The target was the Fido domain of the protein adenylyltransferase Fic from Drosophila erecta: ITIKDILELHRRVMGHVDPIEGGEFRRNQVYVGGHIPPGPGDLALLMQRFERWLNSEHISTLHPVNYAALAHYKLVHIHPFIDGNGRTSRLLMNTLLMRAGYPPVIIPKQQRSKYYHFLKLANEGDIRPFVRFIAD

The starting binder was a nanobody of 118 residues: QVQLVESGGGLVQAGGSLRLSCVVSGSDFDLYGKGWYRQAPGKQRELVAAILTDGKTFYVDSVKGRFTISKDNAKKTVYLQMNSLKPEDTADYFCNLRHKYDGDDRVWGQGTQVTVSS

In silico complex, binder last:
Amino acid sequence: ITIKDILELHRRVMGHVDPIEGGEFRRNQVYVGGHIPPGPGDLALLMQRFERWLNSEHISTLHPVNYAALAHYKLVHIHPFIDGNGRTSRLLMNTLLMRAGYPPVIIPKQQRSKYYHFLKLANEGDIRPFVRFIAD
Amino acid sequence: QVQLVESGGGLVQAGGSLRLSCVVSGSDFDLYGKGWYRQAPGKQRELVAAILTDGKTFYVDSVKGRFTISKDNAKKTVYLQMNSLKPEDTADYFCNLRHKYDGDDRVWGQGTQVTVSS
């Protein structure tokens, strides 16, 4: 998985909603409810580090579900796009799950509060509830 | 569902003040970060100020010391107090809610126009 592949996933996520923003890193500072993401000047380096992690030999020691969940979390935390970061992160996660022989995960509307809660725990250092939620 | 209604925009002379309001309905107000963005003609929408779920505030450098974001939990309202306004502050101002971790739920109001005359 390369940065180019991630940009293509984002382009596909944004294609019919906001095609001008698809496939490009944001150029402006943004916020999310729990933190201030990196400034736009840092995105290239952070995404290069993420790409290296995605393809590192360390990932072979991870259960495929753990790997996919971590990839989702890391991407959404960097927040490289002006919009579509959550959808792109979920699409990346599902791509990794399917490559490992698992079915894709869909998060229904009524389970979104649990999804967000488990992401909060992952950000605080405990990814196990999020991994368990995805495995279900 | 979540709805945002902005108000308080208008025409003001340079050096003047305005207070923008954004009333939020249909949500657990405390679960979201709250933010104000602005969009000047020919530019991308840019962040102005945010108040995070833990209460911490953030301001972009161009407005530090002049703008103050605040909230009233009982009224589910977000405010932007804008002082010492400059012509370069002229823009459409948008209220926004962001969940702690999800970048996709970008709930926006319709915007309120602020025009600062020289």
């Amino acid at each position: 998985i390369t940065i180019k592949d991630i940009l293509e996933l984002h382009r596909r996520v944004m294609g019919h909603v906001d095609p001008i923003e698809g496939g490009e890193f944001r150029r402006n500072q943004v916020y999310v409810g729990g933190h201030i993401p990196p400034g736009p000047g840092d995105l290239a380096l952070l995404m290069q580090r993420f790409e290296r992690w995605l393809n590192s030999e360390h990932i072979s020691t991870l259960h495929p579900v753990n790997y996919a969940a971590l990839a989702h979390y890391k991407l959404v935390h960097i927040h490289p796009f002006i919009d579509g970061n959550g959808r792109t992160s979920r699409l990346l996660m599902n791509t990794l799950l399917m490559r490992a022989g698992y079915p894709p995960v869909i998060i229904p509307k009524q389970q979104r509060s649990k999804y967000y809660h488990f992401l909060k725990l992952a950000n605080e250092g405990d990814i196990r509830p999020f991994v368990r939620f995805i495995a279900d | 569902q979540v709805q945002l209604v902005e108000s308080g925009g208008g025409l003001v002379q340079a050096g003047g003040s305005l207070r923008l309001s954004c009333v939020v309905s249909g949500s657990d107000f405390d679960l979201y970060g709250k933010g104000w963005y602005r969009q000047a003609p020919g530019k991308q929408r840019e962040l102005v100020a945010a108040i995070l779920t833990d209460g911490k505030t953030f301001y972009v450098d161009s407005v530090k010391g002049r703008f103050t974001i605040s909230k009233d939990n009982a009224k589910k309202t977000v405010y932007l107090q804008m002082n010492s306004l400059k012509p370069e502050d002229t823009a459409d101002y948008f209220c926004n809610l962001r969940h702690k971790y999800d970048g996709d739920d970008r709930v926006w109001g319709q915007g309120t126009q602020v025009t600062v005359s020289s």

The site combined target loops, including N28 to I36 and I82 to G84, with helices bearing V76, H77, R87, R90, R112, S113, Y115 and Y116. In the starting complex, binder residues Y37, L47, A50, N96 and R98 surrounded target Y31, while CDR3 reached toward the helices. Residues are numbered sequentially along each chain, not by an antibody scheme, and all substitutions were in the binder. Nothing was measured experimentally; both the structures and the effects on binding were computed.

The first step, R106S, replaced a CDR3 arginine that lay against target D83 and hydrogen-bonded to the backbone of target I82. According to the structural model, the substitution increased binding, and it was carried forward. The serine bonded to D83 through its own backbone, and binder Q44 gained contacts with target R27 and I82. Removing the long side chain may have let the framework settle closer to the target.

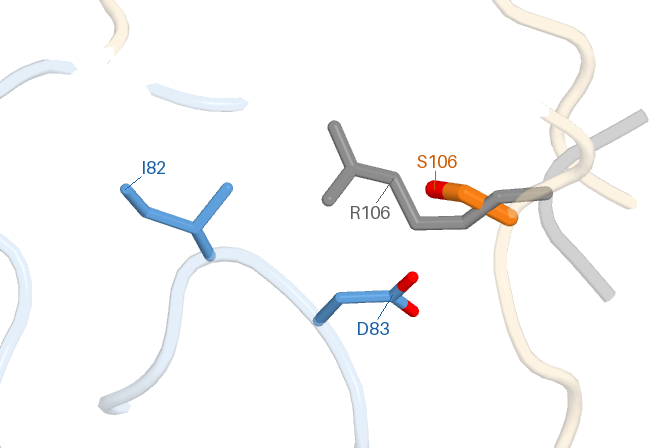
R106S is shown beside target I82 and D83, with the old side chain in gray, the new one in orange and the target residues in blue. Here and below, any dashes link polar atoms that lie close in one sampled model; the text follows the consensus of the predictions, so the two can differ.

The next step was R98K/K100R, also in CDR3. Binder R98 had rested on target Y31 and V32, bonding to H79 and the Y31 backbone, while binder K100 shared a backbone hydrogen bond with target G34. In the prediction, the pair neither helped nor hurt binding appreciably, and it was not kept. Of these contacts only the bond to Y31 disappeared, suggesting that the two basic side chains could largely stand in for each other.

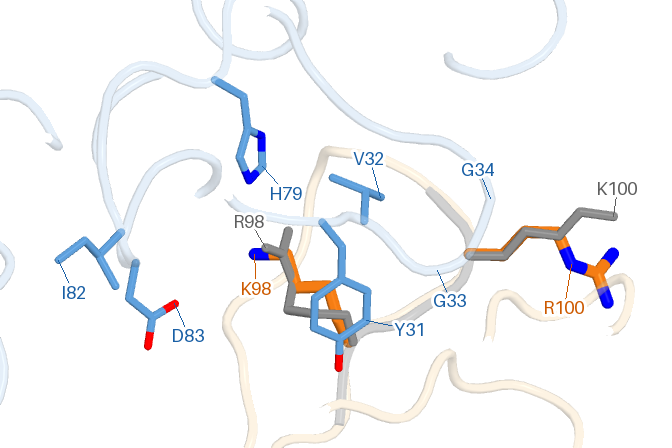
R98K/K100R is shown with target Y31, V32, G34 and H79.

G33A added a methyl group to a CDR1 glycine whose backbone bonded to target Y31. The variant was predicted to be affinity-reducing and was discarded. It could not be placed reliably on the target, so no contacts explained the result. Glycine may have allowed a close approach or a backbone conformation that alanine disfavored.

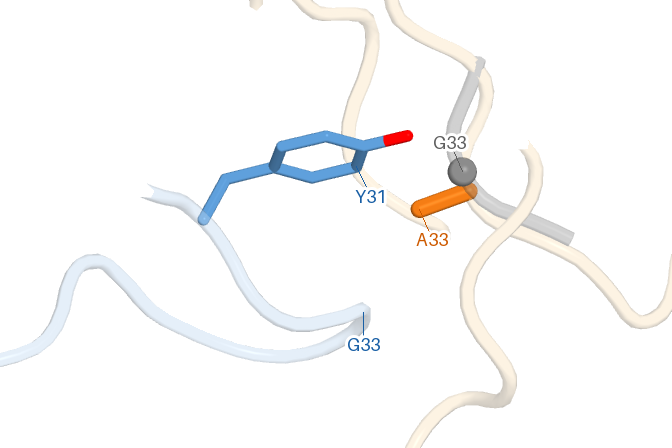
Binder substitution G33A is shown with Y31 and G33 of the target.

Y101R/D102E altered the part of CDR3 facing the helices. The tyrosine had lain against target Y116 and K120, and the aspartate had touched target V76 and bonded to H35. Computed affinity rose sharply, making this the best design so far. Binder R101 lay along target R112 and Y116 and bonded to S113, while binder E102 retained the aspartate's partners and added a bond to target H77. The extra methylene of glutamate plausibly let it span both histidines, and arginine offered a long packing surface with a hydrogen-bonding tip. This step alone could not divide the credit.

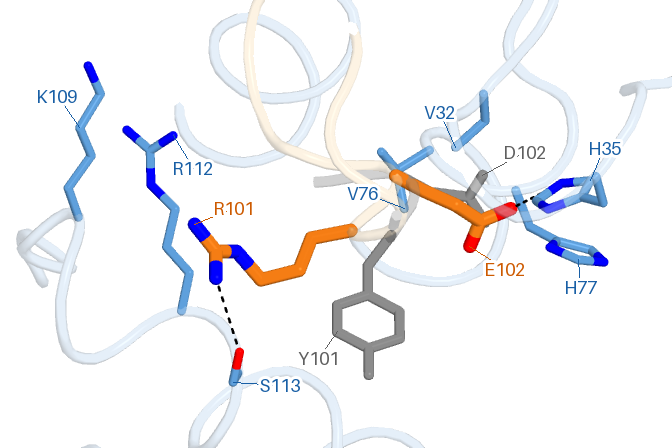
Y101R/D102E is shown with target H35, V76, H77, R112 and S113.

F58W/G103L enlarged a CDR2 phenylalanine that rested on target Q29 and I36, and a CDR3 glycine whose backbone bonded to target R90 and Y116. With both present, modelled binding appeared diminished, and neither was retained. The tryptophan kept the same partners, whereas the leucine contacted target V76, Y115, Y116 and L119 but lost the glycine's hydrogen bonds. The added packing may not have repaid that loss, although the bulkier ring could also have been responsible.

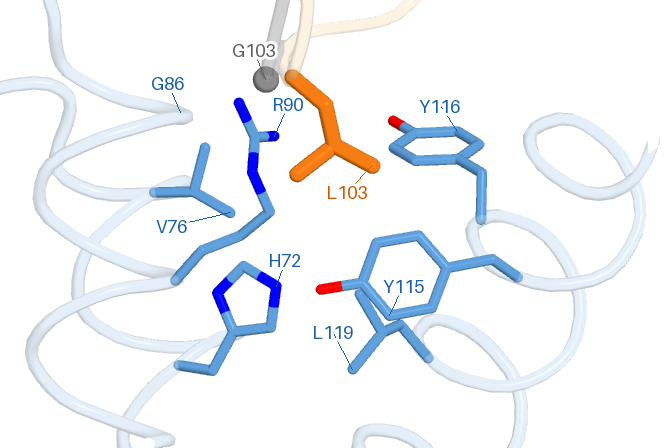
G103L is shown with target V76, R90, Y115, Y116 and L119.

T53S/L97K followed. In CDR2, T53 had pressed against target G33 and bonded to its backbone; in CDR3, L97 had only grazed target Y31. The variant lost much of its predicted affinity and was set aside. The serine preserved the hydrogen bonds but not the packing, and the lysine remained peripheral. These modest differences did not readily explain so large a loss, which may have reflected the missing methyl group or a charge disturbing the nanobody's own packing.

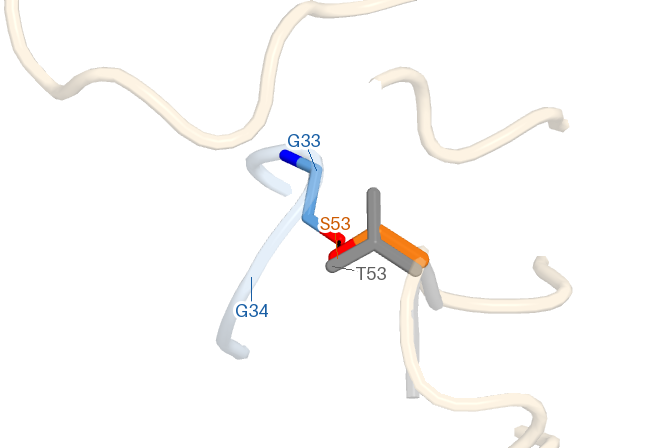
T53S is shown with target G33 and G34.

E102D/G103A shortened the glutamate that bridged target H35 and H77, and replaced the glycine that bonded to target R90 and Y116. The model indicated decreased binding, so the best design so far stood. The aspartate touched target V76 but neither histidine, while the alanine kept the R90 bond, lost the Y116 bond and lay against Y115 and Y116. The result was consistent with a need for glutamate's reach, though the alanine's effect was not separated.

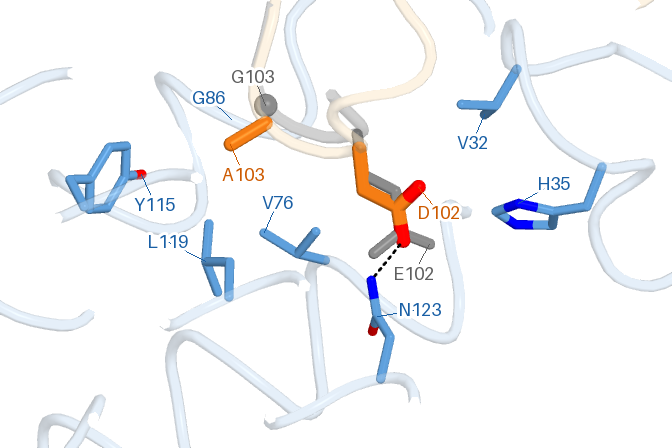
E102D/G103A is shown with target H35, V76, Y115 and L119.

L97D/H99T/K100T changed a stretch of CDR3 in which the leucine had skimmed target Y31, the histidine had paired its backbone with that of target G33, and the lysine had leaned on the same glycine. When evaluated computationally, the combination hurt binding severely, and it was dropped. No dependable arrangement of the complex emerged, leaving the cause unresolved. A new charge and adjacent branched residues might have reshaped the loop.

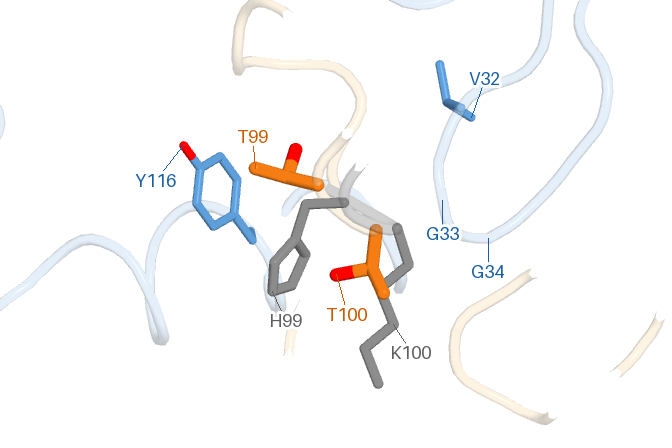
H99T/K100T is shown with target V32, G33, G34 and Y116.

N96D/S106T replaced an asparagine that packed against and bonded to target Y31, together with the serine whose backbone bonded to target D83. The prediction classed the pair as affinity-reducing, and it was not adopted. Both positions kept their contacts, and the threonine added a side-chain bond to D83, but binder R98 exchanged target V32 and H79 for the I82 backbone. The new carboxylate may have redirected that arginine or been costly to bury beside Y31.

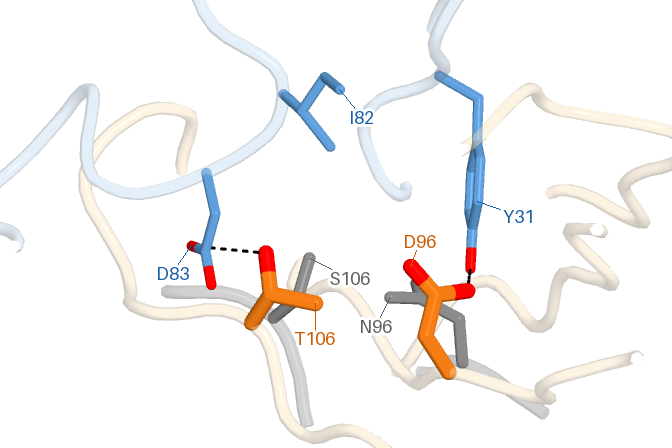
N96D/S106T is shown with target Y31, I82 and D83.

R101D/S106L reversed the charge of the arginine that contacted target R112, S113 and Y116, and again replaced the serine bonded to target D83. Computed affinity fell steeply, and the variant was rejected. Of the arginine's partners the aspartate retained only Y116, while the leucine kept the backbone bond and lay against D83. A short acidic side chain probably suited the neighborhood of target R112 poorly, although a hydrophobic group beside D83 could also have contributed.

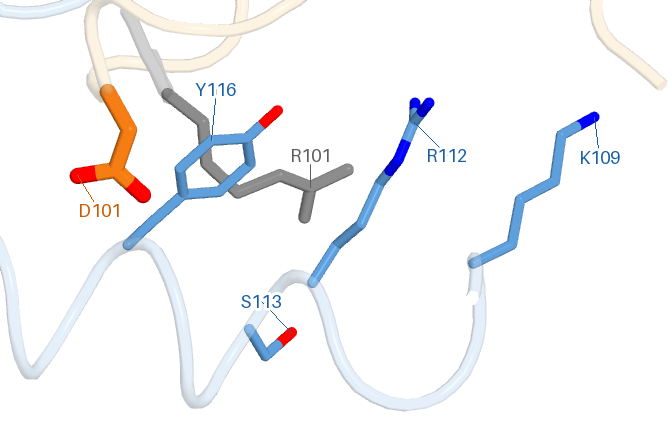
R101D is shown with target K109, R112, S113 and Y116.

K100R/G103I/S106N replaced the lysine resting on target G33, the glycine bonded to target R90 and Y116, and the serine bonded to target D83. In their presence, predicted binding appeared enhanced, and all three were carried forward. The isoleucine fitted against target V76, Y115 and Y116 while preserving the R90 bond that leucine had lost. The asparagine added bonds to D83 and the backbone of target I82, binder E102 gained a bond to Y116, and the arginine made little contact. Since K100R had been part of a neutral pair, positions 103 and 106 were the likelier sources of the gain, though neither was isolated.

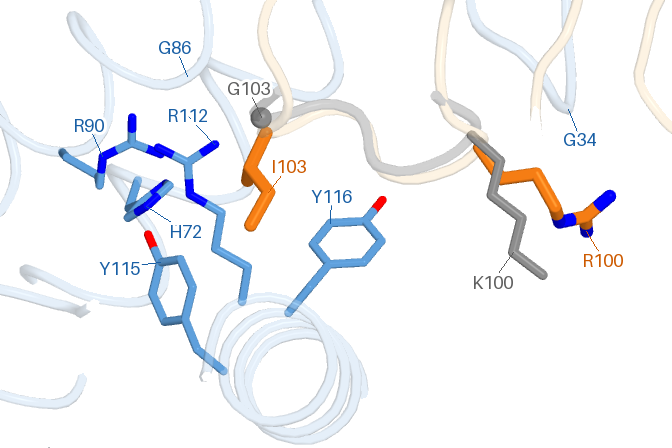
K100R/G103I is shown with target G34, R90, Y115 and Y116.

F58M put a flexible side chain in place of the ring that rested on target Q29 and I36. The variant roughly kept its predicted affinity and did not displace the best design so far. Methionine retained only I36, but binder L52 gained contacts with target Y31 and I36, and binder Q44 bonded to target E24. These adjustments may have offset the loss of Q29.

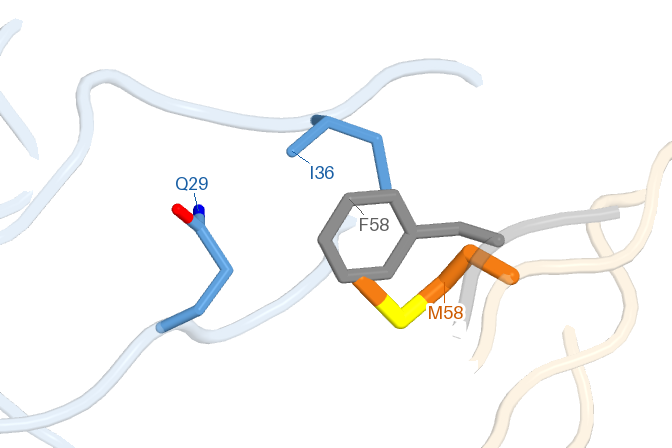
F58M is shown with target Q29 and I36.

F58Y/R98K added a hydroxyl to the same ring and replaced the arginine that lay on target Y31 and V32 and bonded to H79. According to the model, the pair increased binding, and it was retained. The tyrosine kept target Q29 and I36, while the lysine kept Y31 and V32 but traded the H79 bond for backbone pairing with target G33. Binder L52 and Q44 gained the same contacts as with the neutral F58M, so those alone were an unlikely explanation. The backbone pairing, absent when R98K was first tried, may have mattered, as may the tyrosine.

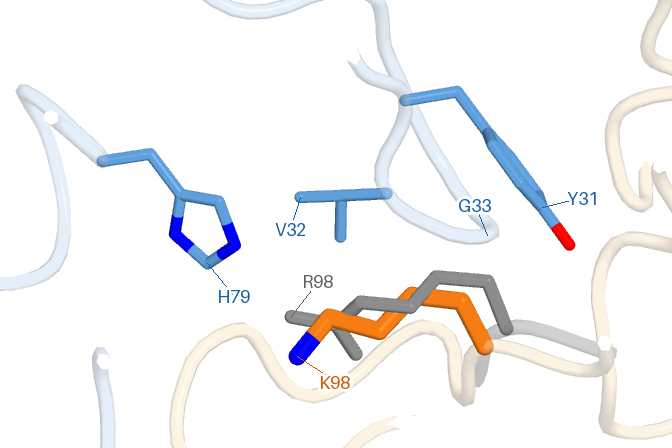
R98K is shown with target Y31, V32, G33 and H79.

K34R/R100F involved a CDR1 lysine that scarcely reached target Y31 and a CDR3 arginine that brushed target V32, G33, G34 and Y116. The pair hurt computed binding and was not kept. Both new residues remained marginal to the interface, but binder Q44 lost its bond to target E24 and binder E102 its packing against target Y116. The effect was presumably indirect, as the local contacts did not account for it.

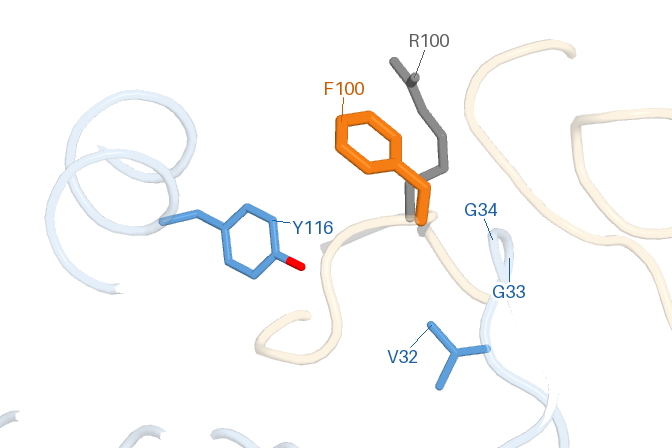
R100F is shown with target V32, G33, G34 and Y116.

R101Q replaced the arginine that lay along target R112, S113 and Y116 and bonded to S113. It was predicted to be strongly affinity-reducing and was discarded. Glutamine, like aspartate before it, retained only Y116. Because this substitution was made alone, it showed the importance of the arginine in the model and suggested that lost reach toward R112 and S113 was costly even without an acidic replacement.

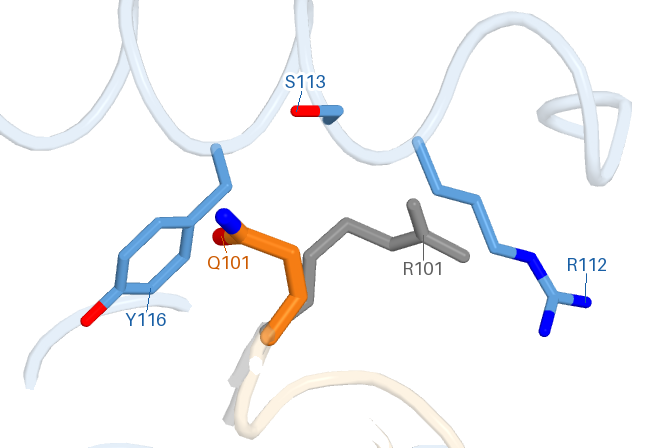
R101Q is shown with target R112, S113 and Y116.

The best design overall carried F58Y/R98K/K100R/Y101R/D102E/G103I/R106N and was predicted to bind far better than the starting nanobody: QVQLVESGGGLVQAGGSLRLSCVVSGSDFDLYGKGWYRQAPGKQRELVAAILTDGKTYYVDSVKGRFTISKDNAKKTVYLQMNSLKPEDTADYFCNLKHRREIDDNVWGQGTQVTVSS

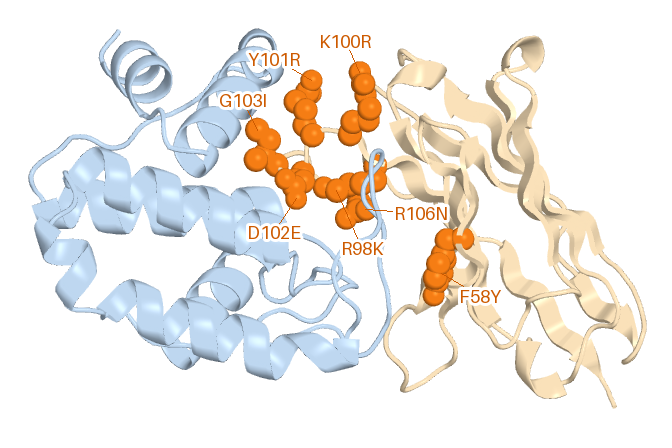
The final complex is shown with the target in pale blue, the binder in pale orange and the side chains that differ from the start as orange spheres.

Taken together, the predictions favored a binder that enclosed target Y31 with Y37, L47, A50, L52, N96 and K98, and paired with the backbone of target G33 through T53, K98 and H99. Against the helices, the clearest preference was for arginine at binder position 101. Combined substitutions further supported a glutamate at 102 long enough to bridge target H35 and H77, and a hydrophobic isoleucine at 103 that preserved the backbone bond to target R90. They also supported asparagine at 106, bonding to target I82 and D83, and tyrosine at 58, resting on target Q29 and I36.

The predictions argued against shortening binder R101 or replacing binder G33 with alanine. Less certainly, because these changes were never made alone, they disfavored shortening binder T53 or E102 and introducing charge at positions 96 and 97. Variants altered at the fringe of the interface also lost predicted affinity, so sparse contact with the target did not mean that a position could be changed freely.